Nanobody mutations against a Hymenobacter carboxypeptidase-like regulatory domain-containing protein

Target: MSPSMSQMNTFLLLLALVLSLGTAHGQPTRILTGRLLDDRLEVVPRANIYARDTILIGTTDLEGYFKLDVPVTTTTLHFTAIGYEVTTLKLSRECVNLEVLLLLASTHDFMSVRRVNRQEFKRFKHLPQLYQQAYEKGLFKSRAPCASPFFTNWVPRPANR

Starting nanobody, numbered sequentially rather than by an antibody scheme: QVQLVESGGGLVQPGGRLRLSCAASGFDFMFANMQWYRQSPGTERELVAAISSNGGRIDYGDSVKGRFTISRDNAKTTVYLEMNSLKPEDTATYYCSAKFPTTNYWGRGTQVTVSS

Every structure and binding outcome here comes from computation, not experiment.

1. Q: What follows from glutamate in place of Asp28 in CDR1 and asparagine in place of Thr103 in CDR3? A: The pair is predicted to destabilize the complex. Asp28 hydrogen-bonds to target Asn48 and Tyr50, and Thr103 to target Asp53. Longer side chains might misalign these bonds, but the variant cannot be docked reliably, so the cause is uncertain. The starting design remains the incumbent.

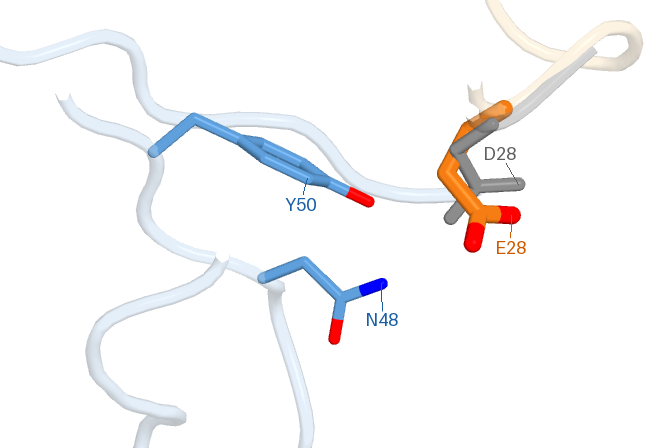
Glutamate in place of Asp28 near target Asn48 and Tyr50, with the old side chain gray, the new one orange and target residues blue. Throughout, dashed lines are the polar contacts of just the one model drawn; the text goes by what most predictions agree on, which may be fewer bonds.

2. Q: How does tyrosine in place of Asn104 in CDR3 fare? A: It is predicted to be tolerated, with little change. Tyrosine keeps the contact with target Pro156 and adds a hydrogen bond to the backbone of target Asn153. Binder Arg57 meanwhile leaves target Val116, perhaps offsetting that gain. The incumbent stays.

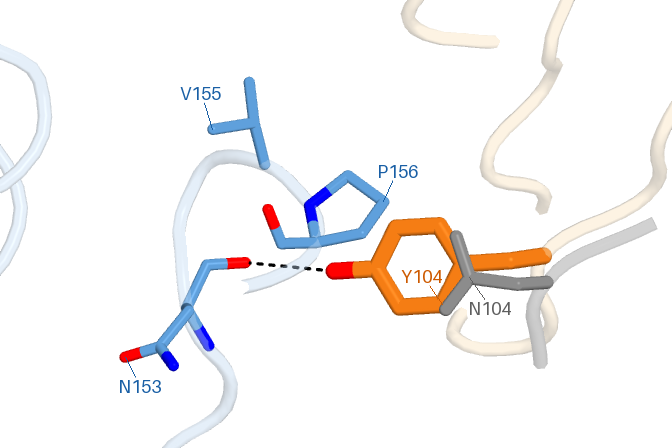
Tyrosine in place of Asn104, with target Asn153, Val155 and Pro156.

3. Q: What about leucine in place of Pro101 in CDR3? A: The predicted effect is positive. Proline lies against target Asp53 and His78, whereas leucine contacts His78 and Tyr50, whose ring probably suits a hydrophobic side chain better than the carboxylate does. Binder Thr102 also reaches target Phe150, although binder Asp28 loses its bond to Asn48. This variant becomes the incumbent.

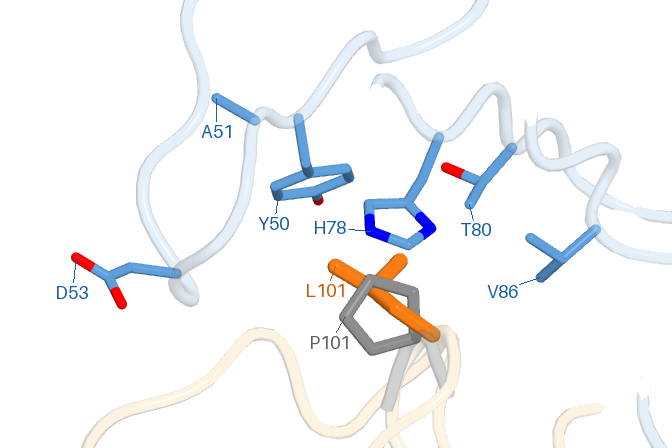
Leucine in place of Pro101, with target Tyr50, Asp53, His78 and nearby residues.

4. Q: What happens in CDR2 with tyrosine in place of Gly56 and serine in place of Asp59? A: The variant is more likely to bind, by the model. Both old residues only graze the target. Tyrosine now rests on target Thr107, while the small, neutral serine hydrogen-bonds to the backbone of target Met111 and contacts Trp154. Binder Ile58 and Tyr60 gain contact with target Phe110, though binder Asn33 loses a bond to the Trp154 backbone. The mutations share the credit, and both are carried forward.

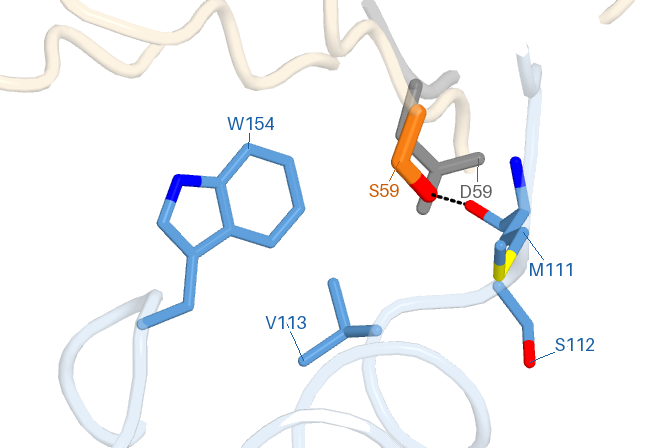
Serine in place of Asp59, with target Met111, Ser112, Val113 and Trp154.

5. Q: What comes of isoleucine in place of Phe27 in CDR1 and serine in place of Thr102 in CDR3? A: The predicted effect is negative. Phe27 touches target Thr54, a contact isoleucine cannot sustain. Thr102 nestles among target His78, Thr88, Phe150 and Thr152, but serine, lacking its methyl group, only brushes this site. Either loss of packing could be responsible, and neither mutation is kept.

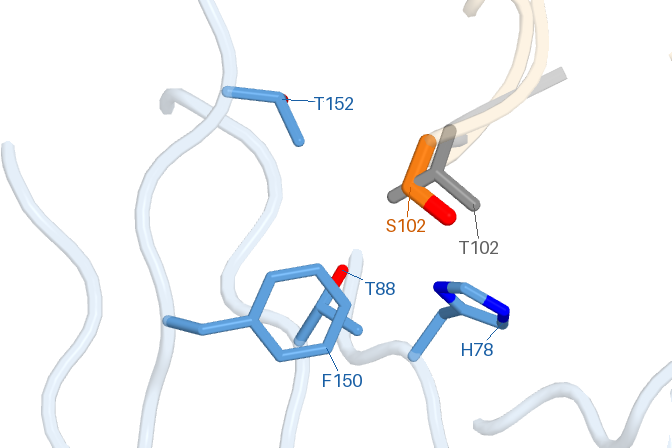
Serine in place of Thr102, with target His78, Thr88, Phe150 and Thr152.

6. Q: How does the design respond to tryptophan in place of Phe27 and phenylalanine in place of Ile51 in CDR2? A: The pair is predicted to be severely damaging. Tryptophan makes only faint contact with target Thr54, and position 51 scarcely meets target Trp154 before or after. Binder Ile58 leaves target Phe110, and framework Leu47 moves from target Val155 to Val113. The added bulk may distort the nanobody's loops, but the contacts do not explain so large a drop. The incumbent stands.

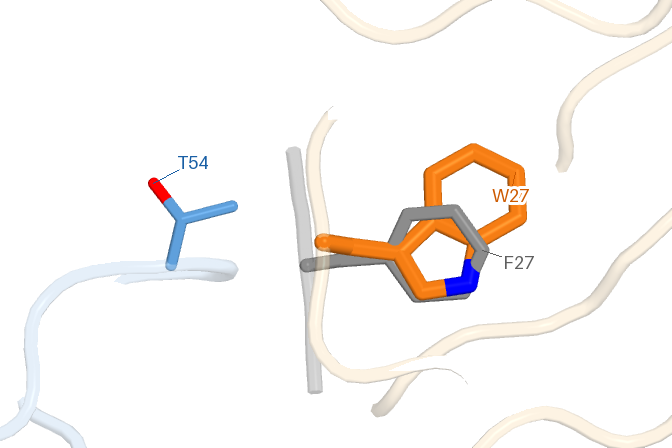
Tryptophan in place of Phe27, with target Thr54.

7. Q: What is the effect of phenylalanine in place of Thr102, on its own? A: It is predicted to destabilize the complex strongly. The ring still contacts target His78, Phe150 and Thr152 but misses Thr88, and binder Asn33 regains its bond to the target Trp154 backbone. These modest changes leave the size of the penalty unexplained, though the site may be too tight for a ring. Threonine stays.

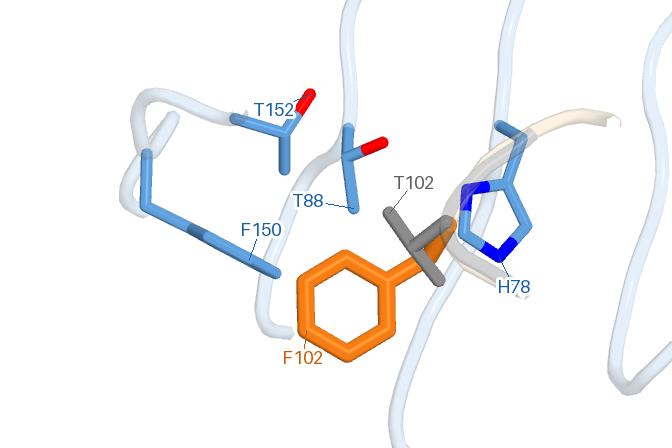
Phenylalanine in place of Thr102, with target His78, Thr88, Phe150 and Thr152.

8. Q: How do valine in place of Ile51 and lysine in place of Arg57, both in CDR2, fare? A: The predicted effect is roughly neutral. Position 51 remains peripheral. Lysine preserves arginine's salt bridges to target Glu85 and Glu120 and its contact with Trp154, trading Val116 for His108. Positive charge seems to matter more here than which residue supplies it. The incumbent is unchanged.

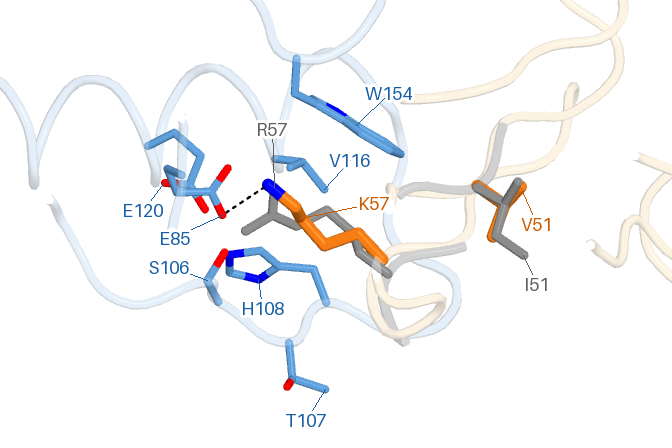
Lysine in place of Arg57 and valine in place of Ile51, with target Glu85, Glu120, Trp154 and nearby residues.

9. Q: What results from threonine in place of Ile58 and aspartate in place of Ser59 in CDR2? A: The variant is much less likely to bind, by the model. The more polar threonine gives up isoleucine's contact with target Phe110, which binder Tyr60 also leaves. Aspartate touches target Val113 but lacks serine's bond to the Met111 backbone and its contact with Trp154. A charge may be costly among these nonpolar side chains. Both mutations are dropped.

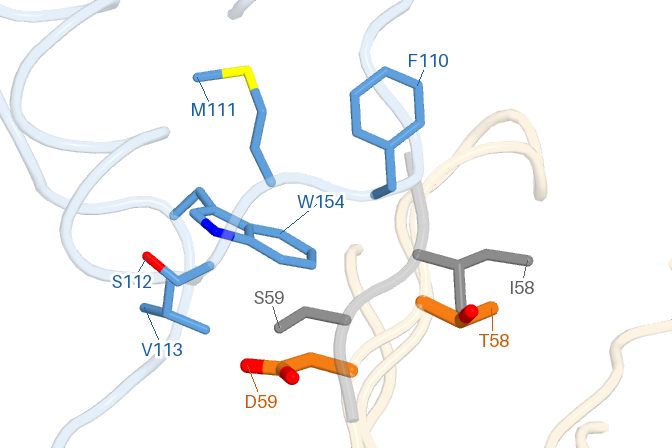
Aspartate in place of Ser59 and threonine in place of Ile58, with target Phe110 through Val113 and Trp154.

10. Q: What about tryptophan in place of Phe31 in CDR1 and phenylalanine in place of Lys99 in CDR3? A: The predicted effect is strongly negative. Phe31 covers target Thr80, Ala81 and Ile82, whereas tryptophan keeps Thr80 but moves toward Tyr50, His78 and Val86. Phenylalanine cannot reproduce lysine's hydrogen bonds to target Thr152 and the Asn153 backbone. The nanobody also shifts, bringing its Asp28 near the like-charged target Asp53. Either mutation could drive this, and the incumbent stays.

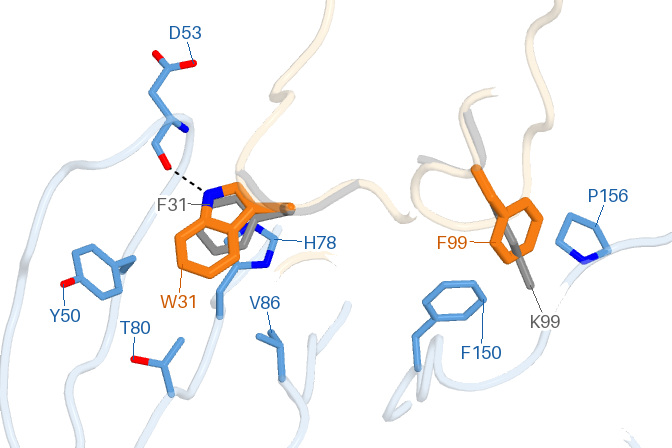
Tryptophan in place of Phe31 and phenylalanine in place of Lys99, with the old binder laid onto the new pose near target Tyr50, His78, Thr80 and Pro156.

11. Q: What follows from isoleucine in place of Asn33 in CDR1 together with aspartate in place of Ser59? A: The combination is predicted to be highly damaging. Isoleucine contacts target Trp154 as asparagine does. Aspartate hydrogen-bonds to the backbone of target Val113 but again forfeits Met111 and Trp154, and binder Tyr60 again leaves target Phe110. The repetition casts suspicion on aspartate without clearing isoleucine. Neither is kept.

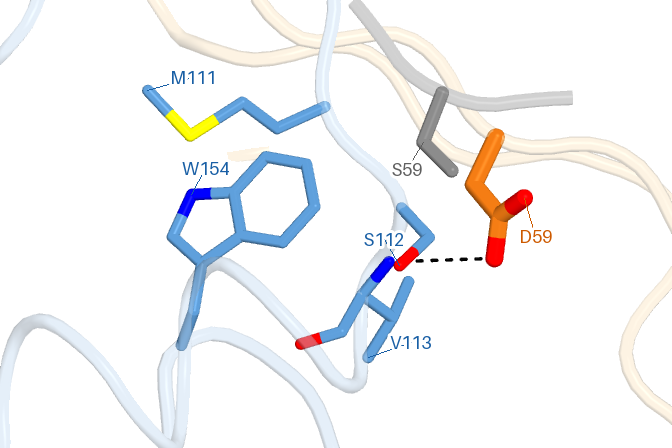
Aspartate in place of Ser59, with target Met111, Ser112, Val113 and Trp154.

12. Q: What happens with valine in place of Phe31 and leucine in place of Asn104? A: Together they are predicted to stabilize the complex. Valine covers target Thr80, Ala81 and Ile82, so that patch seems not to need a ring. Leucine extends asparagine's contact with target Pro156 to Pro158, a plausible hydrophobic match. Binder Asn54 gains a bond to the target Ser106 backbone, while binder Asp28 loses its bond to target Tyr50. Their separate contributions are unknown, and both join the incumbent.

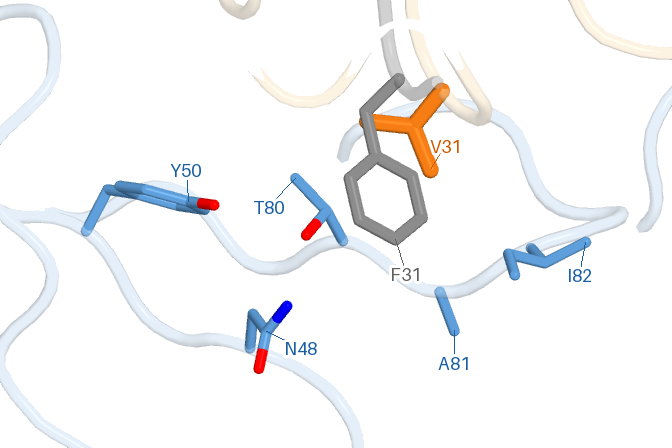
Valine in place of Phe31, with target Thr80, Ala81, Ile82 and nearby residues.

13. Q: How do tyrosine in place of Ile58 and tryptophan in place of Ser59 perform? A: The variant is less likely to bind, by the model. Tyrosine reaches target Phe110, which isoleucine no longer contacts, and tryptophan spreads over target Ser112, Val113 and Trp154. However, serine's hydrogen bonds to the target backbone, now at Met111 and Val113, disappear. The extra packing apparently fails to compensate, and the incumbent holds.

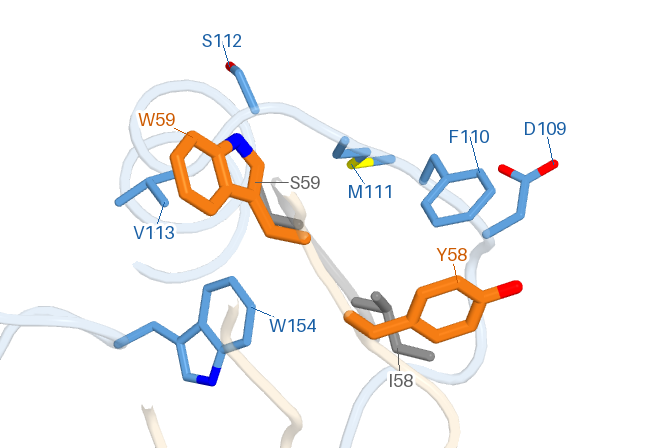
Tryptophan in place of Ser59 and tyrosine in place of Ile58, with target Asp109 through Val113 and Trp154.

14. Q: What comes of valine in place of Asn33 and isoleucine in place of Thr103? A: The pair is predicted to destabilize the complex greatly. Valine retains the contact with target Trp154, but binder Ser59 loses it, and binder Asn54 loses its bond to target Ser106. Isoleucine presses on target Asp53, which threonine now only skims. Covering a carboxylate with a nonpolar group may be costly, though valine could also be responsible. Both are discarded.

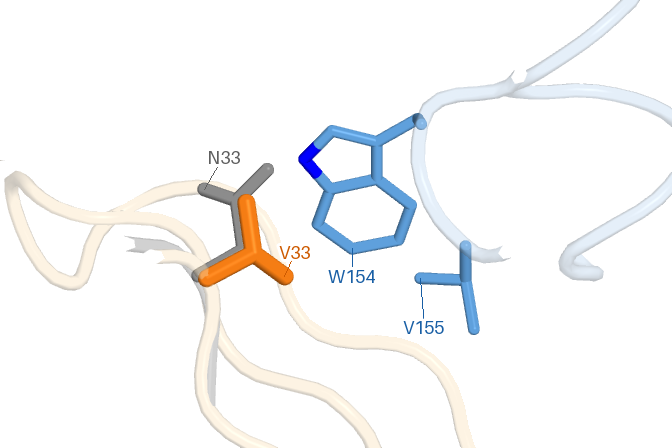
Valine in place of Asn33, with target Trp154 and Val155.

15. Q: What is the effect of arginine in place of Lys99 and tyrosine in place of Phe100 in CDR3? A: The predicted effect is sharply negative. Arginine keeps lysine's bond to the target Asn153 backbone and its contact with Pro156, but loses the bond to Thr152. Tyrosine stays on target Thr54 but leaves Tyr50. Both mutations are chemically conservative, which suggests that exact shape matters at one or both positions. The incumbent stays.

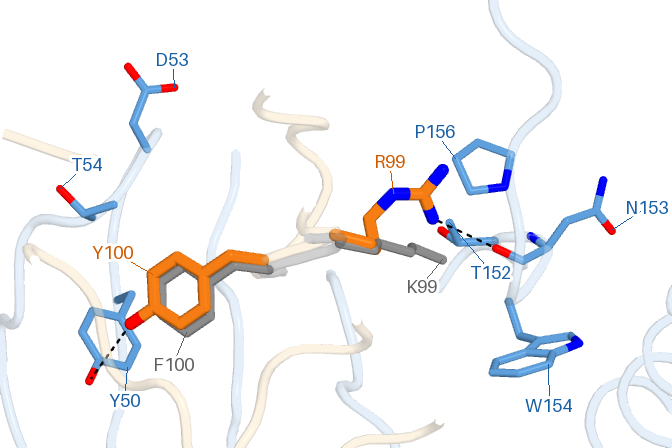
Arginine in place of Lys99 and tyrosine in place of Phe100, with target Tyr50, Thr54, Thr152, Asn153 and nearby residues.

The best design overall is variant 12, which carries Val31, Tyr56, Ser59, Leu101 and Leu104. It has a confidently modelled interface and is predicted to bind far better than the starting nanobody.

Final nanobody: QVQLVESGGGLVQPGGRLRLSCAASGFDFMVANMQWYRQSPGTERELVAAISSNGYRISYGDSVKGRFTISRDNAKTTVYLEMNSLKPEDTATYYCSAKFLTTLYWGRGTQVTVSS

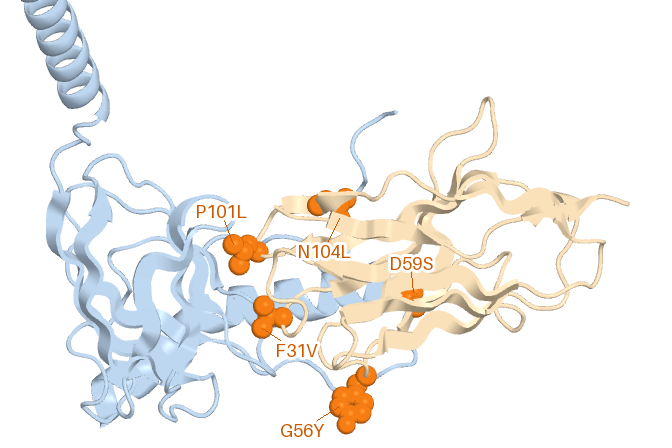
The final complex, with the target pale blue, the binder pale orange and side chains that differ from the start as orange spheres.

Against this target, the predictions favor moderately sized hydrophobic side chains in the binder: leucine at 101 against target Tyr50 and His78, valine at 31 on target Thr80 to Ile82, and leucine at 104 on target Pro156 and Pro158. Of these, only Leu101 is tested alone. In CDR2 they favor tyrosine at 56 on target Thr107, a positive charge at 57 near target Glu120, and a small, neutral hydrogen-bonding residue at 59 beside the target backbone.

They also favor keeping binder Asn33 on target Trp154, Lys99 bonded to target Thr152 and Asn153, Phe100 on target Tyr50 and Thr54, and Thr102 in its snug site. Framework Tyr37, Leu47 and Trp106 complete the interface along target Val155 to Pro158.

The clearest thing to avoid is phenylalanine at binder position 102. On the weaker evidence of paired mutations, the predictions also disfavor aspartate or tryptophan at 59, branched hydrophobic residues at 33, a ring at 51, and replacing Phe27, Lys99 or Thr103.